# Interface swaps in a minibinder against a Kocuria winged helix-turn-helix regulator

The target was a winged helix-turn-helix transcriptional regulator from Kocuria.

Target sequence: MSLTAGCCSVEVPISAPTASHAEALTTEFKALADTARLRLFLQIAQADGEVCVCNLDDVGLSQPTVSHHLGKLRNAGLVSSERRGTWVHYSVTARGERIRDLVLALS

Starting minibinder sequence: SRKEYLELFWGIHELIEELYENPDDEEIRKEVDELSDELDEKIKEMEQEEEITEEEIEEMKELRDKLRELLKKLN

Backbone model:
Amino acid sequence: MSLTAGCCSVEVPISAPTASHAEALTTEFKALADTARLRLFLQIAQADGEVCVCNLDDVGLSQPTVSHHLGKLRNAGLVSSERRGTWVHYSVTARGERIRDLVLALS
Amino acid sequence: SRKEYLELFWGIHELIEELYENPDDEEIRKEVDELSDELDEKIKEMEQEEEITEEEIEEMKELRDKLRELLKKLN
């Protein structure tokens, strides 16, 4: 009596990630699922050191829009921020570096 | 007005940041994520248009109020 008959084999040789690990990845990928936000992330992640928010410009984006995108990147743990007087500076996190390397490997 | 929109936007931004500082409540984080996505859509609408309508202002106020309700749940 066959218990595995059918058109599809069910052999899965690689274990799936845990639910919590998959959720963390989903959060990170959702944070990058916007063209403008991805571009801002890569500008920060490829910079040598911190980037002042005043140096992050994109012709099609207003100041509130840039600040919102940066907040989503920070809340996903991909960048961190620090106030230096009146200006906020952004830098990539250690996790953000790993995600950057993955994204750049796809190009 | 644009000034009123900016004040609402920055207030909403601060509410979202404060809610994310409570990292261990998965239910609240999912709700904040949904509201942050709504903000994304509203911002995209603005980038396509020069003037901010009264309807958009009211929608922003509703979003702010939802975030305020979530913050009360943390206290």

Every structure and outcome here came from computation, with nothing measured at the bench.

## Mutant 1: Leu39Phe

With Leu39Phe, predicted binding was essentially unchanged. Leu39, on the binder's second helix, rested against target His68, and the larger phenylalanine did the same. Binder His13 gained packing and a hydrogen bond with His68, and binder Glu17 bonded to target Asn75, but these additions brought no clear benefit. The starting design remained the template.

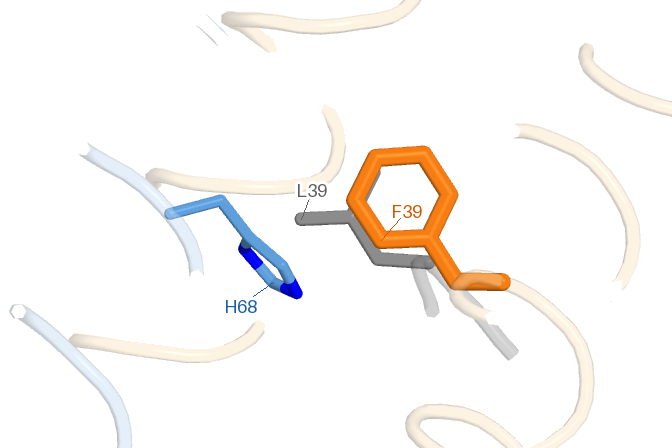
Leu39Phe beside target His68, with the old side chain in gray, the new one in orange and the target in blue. Each close-up shows one of several predicted models, with close polar atoms joined by dashes; some don't hold up in repeat predictions, and the text doesn't count them.

## Mutant 2: Arg29Asp + Lys44Leu

Arg29Asp + Lys44Leu was predicted to bind worse and was dropped. On helix 2 of the template, Arg29 only grazed target Asn75, while Lys44 formed a salt bridge with target Asp34. The mutant could not be placed reliably on the target. Leucine cannot pair with a carboxylate, which makes Lys44Leu the likelier cause, though the charge reversal at 29 may have contributed.

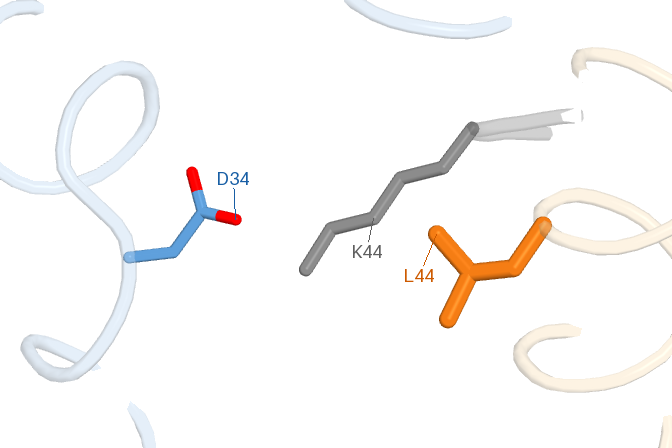
Lys44Leu next to target Asp34.

## Mutant 3: Leu6Met + Glu47Asp

Leu6Met + Glu47Asp left predicted binding about where it was, so the template stayed. Binder Leu6, on helix 1, had brushed target Pro64, and Glu47, on helix 2, had packed against and hydrogen-bonded to target Thr65. The new contacts were uncertain, but both swaps were conservative, keeping a hydrophobic side chain at 6 and a carboxylate at 47, which may be why they were tolerated.

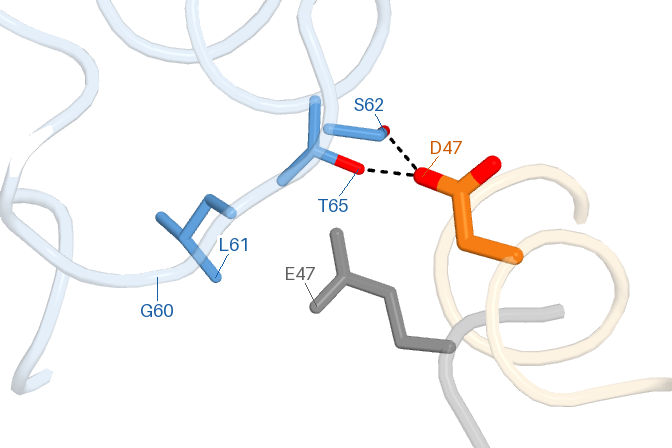
Glu47Asp with target Gly60, Leu61, Ser62 and Thr65.

## Mutant 4: Asp40Leu + Glu47Thr

Asp40Leu + Glu47Thr was predicted to destabilize the complex and was not kept. Binder Asp40, midway along helix 2, had formed a salt bridge with target Arg37 and lain against target Lys72. No dependable arrangement emerged for the mutant. Leucine would offer those basic residues no countercharge, and threonine at 47 might fall short of target Thr65, so either swap could have been responsible.

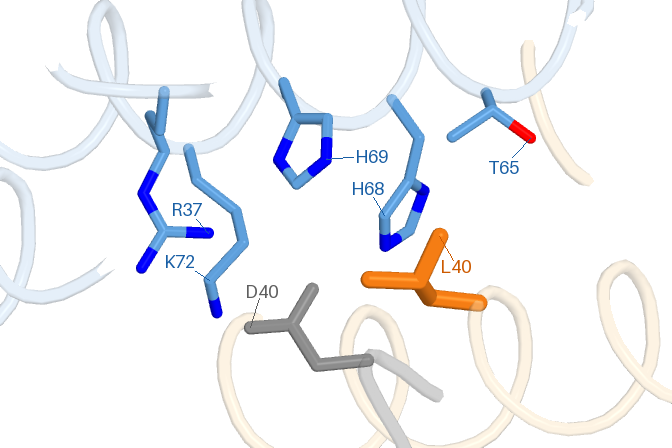
Asp40Leu among target Arg37, Thr65, His68, His69 and Lys72.

## Mutant 5: Ile43Val

Ile43Val improved predicted binding and became the template. This helix 2 position sat against target Thr65 and His68 both before and after the swap, so the contacts alone did not explain the gain. Valine keeps isoleucine's branched, hydrophobic character with one carbon fewer, and it may have let the binder settle more comfortably against the target helix.

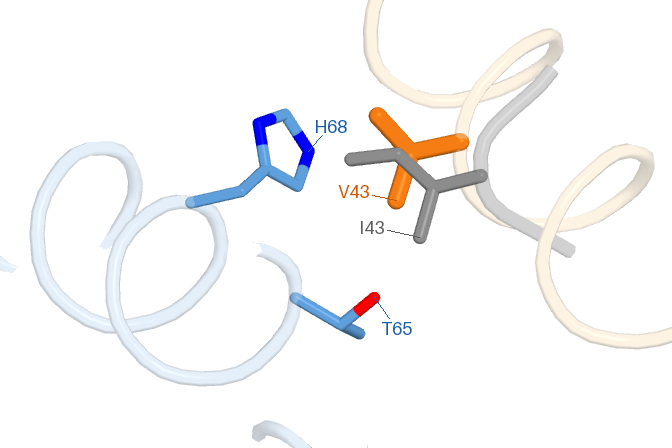
Ile43Val beside target Thr65 and His68.

## Mutant 6: Val43Ile + Glu47Ile

Val43Ile + Glu47Ile was expected to be a much weaker binder and was discarded. In the template, Glu47 lay against target Leu61 and Thr65, hydrogen-bonding to Thr65 and to the backbone and side chain of Ser62. An isoleucine side chain can make none of those bonds. The mutant's placement was unresolved, but losing that network probably compounded the cost of undoing Val43.

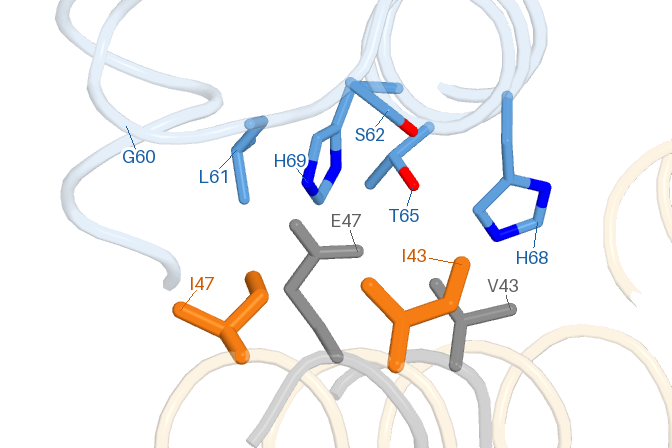
Val43Ile + Glu47Ile near target Leu61, Ser62, Thr65 and His68.

## Mutant 7: Glu17Leu + Glu47Tyr

For Glu17Leu + Glu47Tyr, predicted binding was sharply reduced, and the template was retained. Binder Glu17, on helix 1, had made a salt bridge with target Arg74 and a hydrogen bond with target Asn75, both impossible for leucine. A bulky tyrosine also seemed a poor substitute for the carboxylate beside target Ser62. With no trustworthy structure for the mutant, both explanations remained inferences.

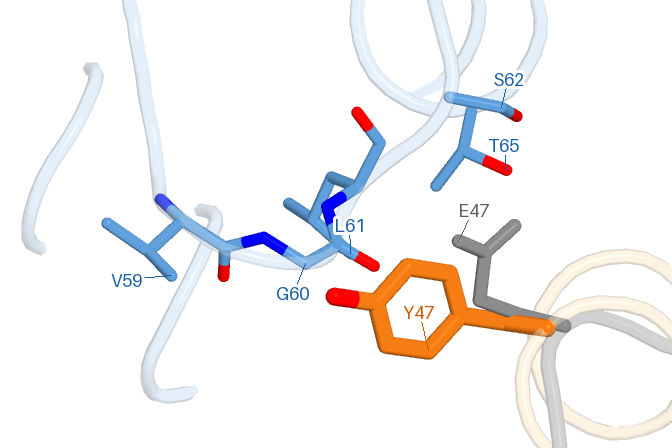
Glu47Tyr laid onto the template's pose, with target Val59, Gly60, Leu61, Ser62 and Thr65.

## Mutant 8: Phe9Ile + Glu17Gln

Phe9Ile + Glu17Gln was predicted to bind far better and took over as the template. On helix 1, Phe9 had touched target Pro64 and His68, whereas Ile9 touched Ser67 and His68. Gln17 replaced the salt bridge to target Arg74 with a hydrogen bond and gave up the bond to Asn75.

Other binder residues shifted too. Tyr5 met target Pro64, Leu6 met Gln63, and His13 bonded to the His68 backbone, while Trp10 lost its packing with Pro64 and Ser67, and Asp37 its salt bridge with Lys72. Removing the phenyl ring may have let helix 1 reseat, although neither swap was tested alone.

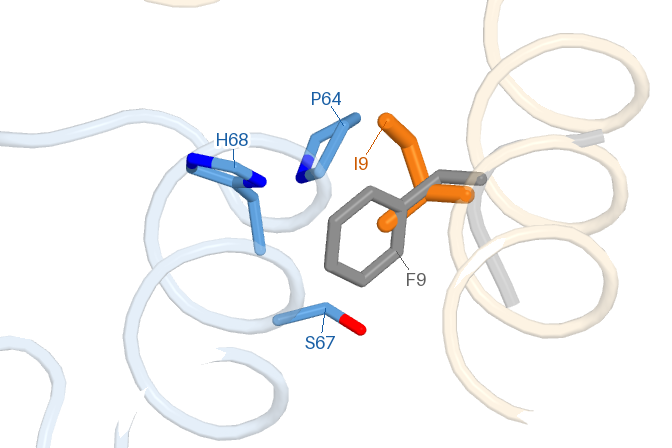
Phe9Ile with target Pro64, Ser67 and His68, the old binder laid onto the new pose.

## Mutant 9: Trp10Glu + Leu39Met

Trp10Glu + Leu39Met was predicted to stabilize the complex, and both swaps entered the template. Binder Trp10 had by then been hydrogen-bonding to target Ser67 and leaning on Val88, whereas Glu10 hardly reached Ser67. Met39 kept leucine's contact with target His68, and binder Glu14 lost a salt bridge to target Arg74. These contacts did not account for the gain. Flexible methionine might have fitted His68 better, or the indole might have been awkward at the interface edge.

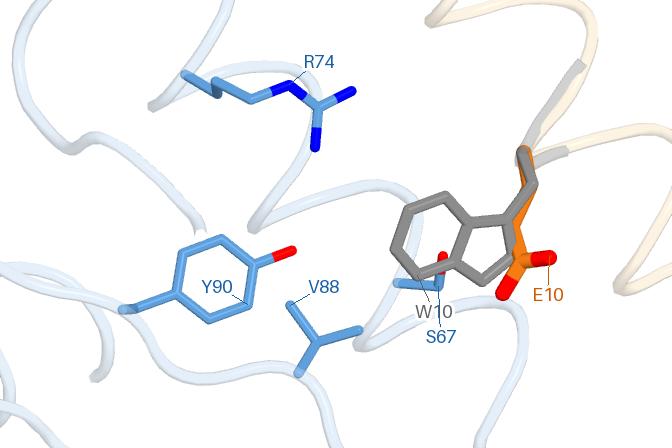
Trp10Glu near target Ser67, Arg74, Val88 and Tyr90.

## Mutant 10: Asp33Met + Ser36Asp

Asp33Met + Ser36Asp greatly reduced predicted binding and was set aside. On helix 2, Asp33 had no consistent partner, and Met33 only skimmed target Thr27. Ser36 had hydrogen-bonded to target Lys72, which now formed salt bridges with binder Asp36 and Asp37.

Along helix 1, however, Tyr5 and Leu6 lost their contacts with target Pro64 and Gln63, and Ile9 slid from His68 to Pro64. The new charge pairs may have come at the expense of the overall fit.

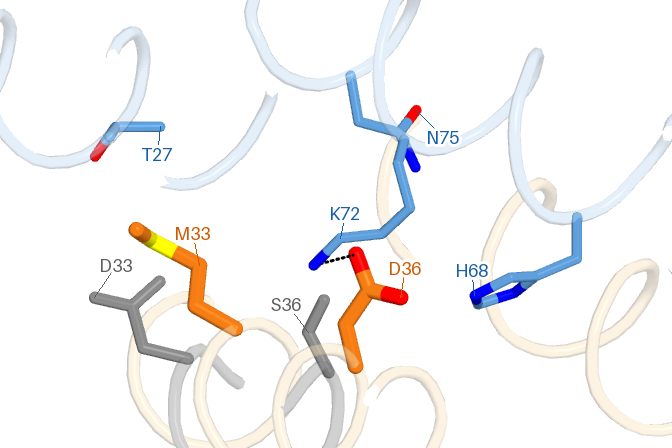
Asp33Met + Ser36Asp with target Thr27, His68, Lys72 and Asn75.

## Mutant 11: Leu6Glu + Glu21Asp

A weaker binder was expected from Leu6Glu + Glu21Asp, so the template stood. Binder Leu6 had covered target Gln63 and Pro64, while Glu6 lay against Ser62 instead. Farther along helix 1, Asp21 gained a salt bridge with target Arg74 where Glu21 had made no steady contact.

Binder Tyr5 left target Pro64, Ile9 moved there from His68, and His13 lost its bond to the His68 backbone. Putting a charge beside the nonpolar proline plausibly disturbed this packing, outweighing both the salt bridge and a new bond from binder Gln17 to target Asn75.

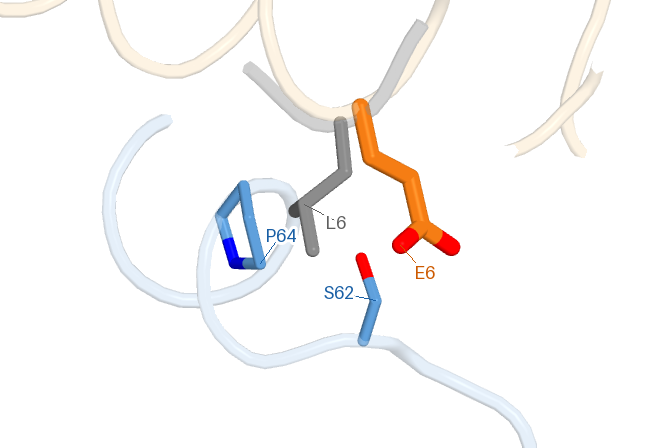
Leu6Glu with target Ser62 and Pro64, the old binder laid onto the new pose.

## Mutant 12: Ser36Glu + Glu47Asn

Ser36Glu + Glu47Asn was predicted to bind far worse and went no further. Binder Glu36 touched target Lys72 but lacked serine's hydrogen bond. Asn47 kept glutamate's contacts with target Leu61, Ser62 and Thr65, although a neutral amide generally accepts hydrogen bonds less strongly than a carboxylate. Binder Asp40 also came close to the like-charged target Asp34, while a similar repulsion between binder Lys44 and target Arg37 eased. Extra bulk at 36 and lost charge at 47 were both plausible causes.

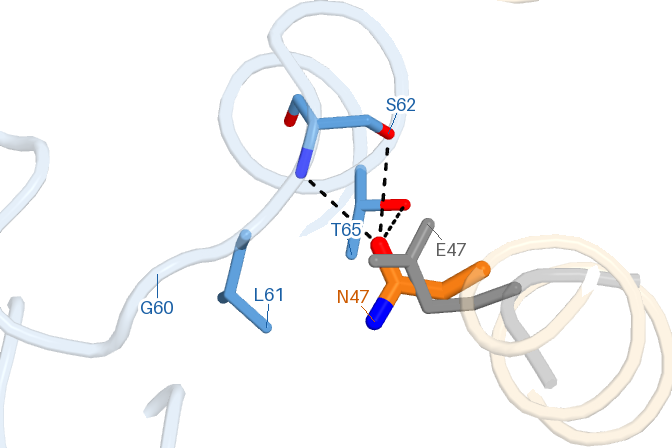
Glu47Asn beside target Gly60, Leu61, Ser62 and Thr65.

## Mutant 13: Ser36Asp

On its own, Ser36Asp reduced predicted binding and was not adopted. Aspartate again turned the hydrogen bond with target Lys72 into a salt bridge. Binder Ile9 picked up target Pro64, but Ile16 lost its packing against target Asn75. A small neutral hydroxyl apparently suited this spot better, perhaps because stripping water from a carboxylate is costly. The drop was smaller than in mutant 10, suggesting that Asp33Met had added harm there.

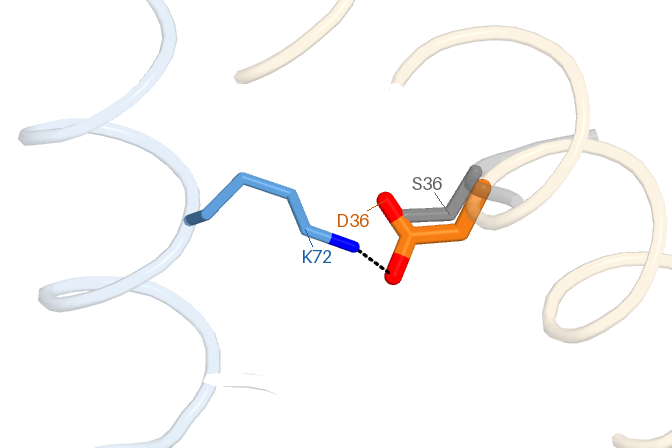
Ser36Asp next to target Lys72.

## Mutant 14: Ile9Met + Asp40Leu

Ile9Met + Asp40Leu was predicted to destabilize the complex severely, leaving the template in place. Both positions had engaged target His68, Ile9 through packing and Asp40 through a hydrogen bond. Asp40 had also paired with target Arg37 and touched Lys72. The mutant's binding geometry was uncertain. As in mutant 4, leucine in this polar, basic patch was a likely cause, but again it came with another swap.

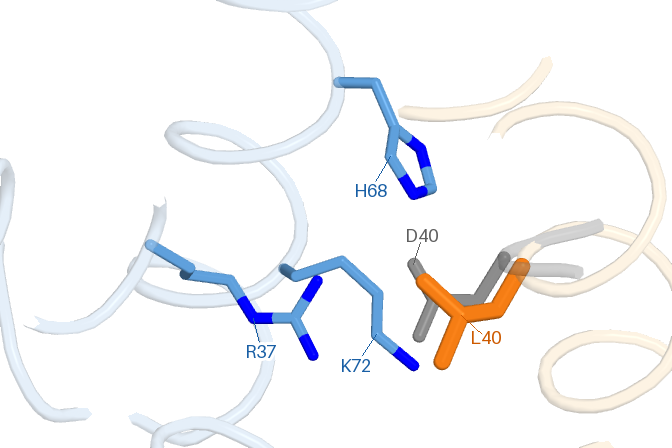
Asp40Leu laid onto the template's pose, with target Arg37, His68 and Lys72.

## Mutant 15: Arg29Asn + Glu47Tyr

Arg29Asn + Glu47Tyr was expected to be a far weaker binder and was rejected. Binder Arg29 had made only glancing contact with target Thr27, so little seemed at stake there. Although the new contacts could not be established, the result echoed mutant 7 and pointed to tyrosine disrupting the hydrogen bonds with target Ser62 and Thr65.

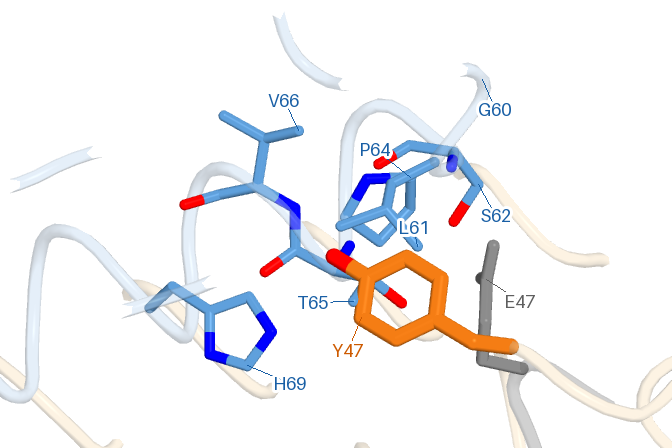
Glu47Tyr laid onto the template's pose, near target Leu61, Ser62, Pro64, Thr65 and His69.

## Mutant 16: Tyr20Arg + Glu47Gln

With Tyr20Arg + Glu47Gln, predicted binding was greatly reduced, and neither swap was kept. Binder Tyr20, on helix 1, had rested against target Asn75, and arginine would bring a positive charge toward an already basic stretch of the target. Glutamine preserved the length of Glu47 but removed its charge. No reliable pose was found, and either change could have mattered.

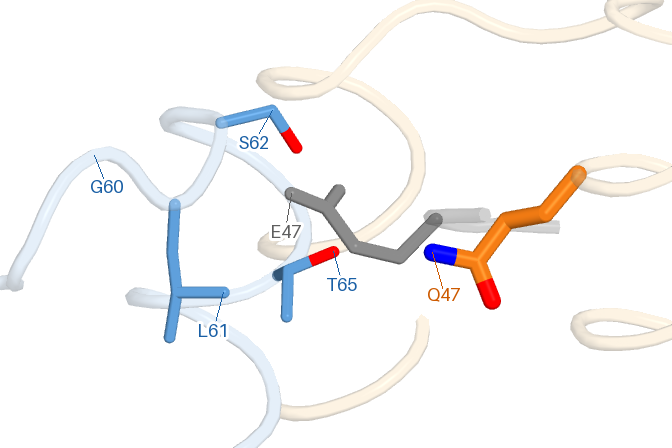
Glu47Gln laid onto the template's pose, with target Gly60, Leu61, Ser62 and Thr65.

## The final template: Phe9Ile + Trp10Glu + Glu17Gln + Leu39Met + Ile43Val

The best design was mutant 9, which also carried the swaps from mutants 5 and 8. It was predicted to bind far better than the starting design, and its interface was modelled with confidence.

Final sequence: SRKEYLELIEGIHELIQELYENPDDEEIRKEVDELSDEMDEKVKEMEQEEEITEEEIEEMKELRDKLRELLKKLN

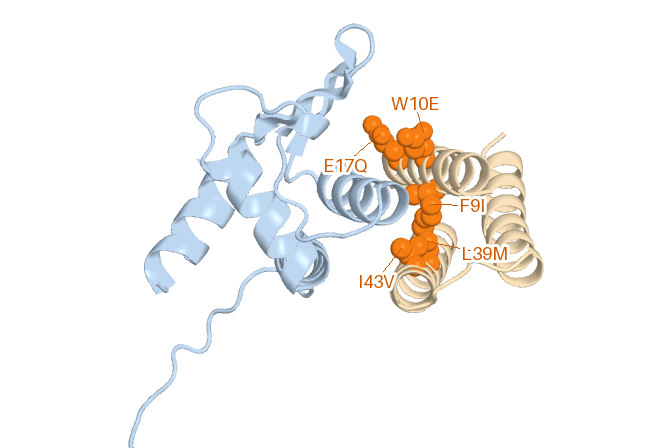
The whole final complex, with the target in pale blue, the binder in pale orange and the side chains that differ from the start as orange spheres.

## What this target wants from a binder

The predictions favored two binder helices lying along the target helix from Gln63 to Asn75, with medium-sized hydrophobic side chains around target His68. Binder Ile9, Met39 and Val43 filled that role, though only valine's advantage was shown by a single swap. On helix 1, Tyr5 and Leu6 covered target Pro64, His13 hydrogen-bonded to His68 and Asn75, Gln17 bonded to Arg74, and Ile16 and Tyr20 lay against Asn75.

On helix 2, the favored polar groups were a small hydroxyl at 36 for target Lys72, a carboxylate at 40 for Arg37 and His68, a lysine at 44 for Asp34, and a carboxylate at 47 for Ser62 and Thr65. Every mutant that lost the acid at 47 was predicted to bind worse, while the one with aspartate held level, although each carried a second swap.

The predictions argued against an acid at 36 and, less directly, against leucine at 40 or 44 and an acid at 6. Extra salt bridges were a poor guide, since those gained at 21 and 36 came with lost helix 1 packing and weaker predicted binding.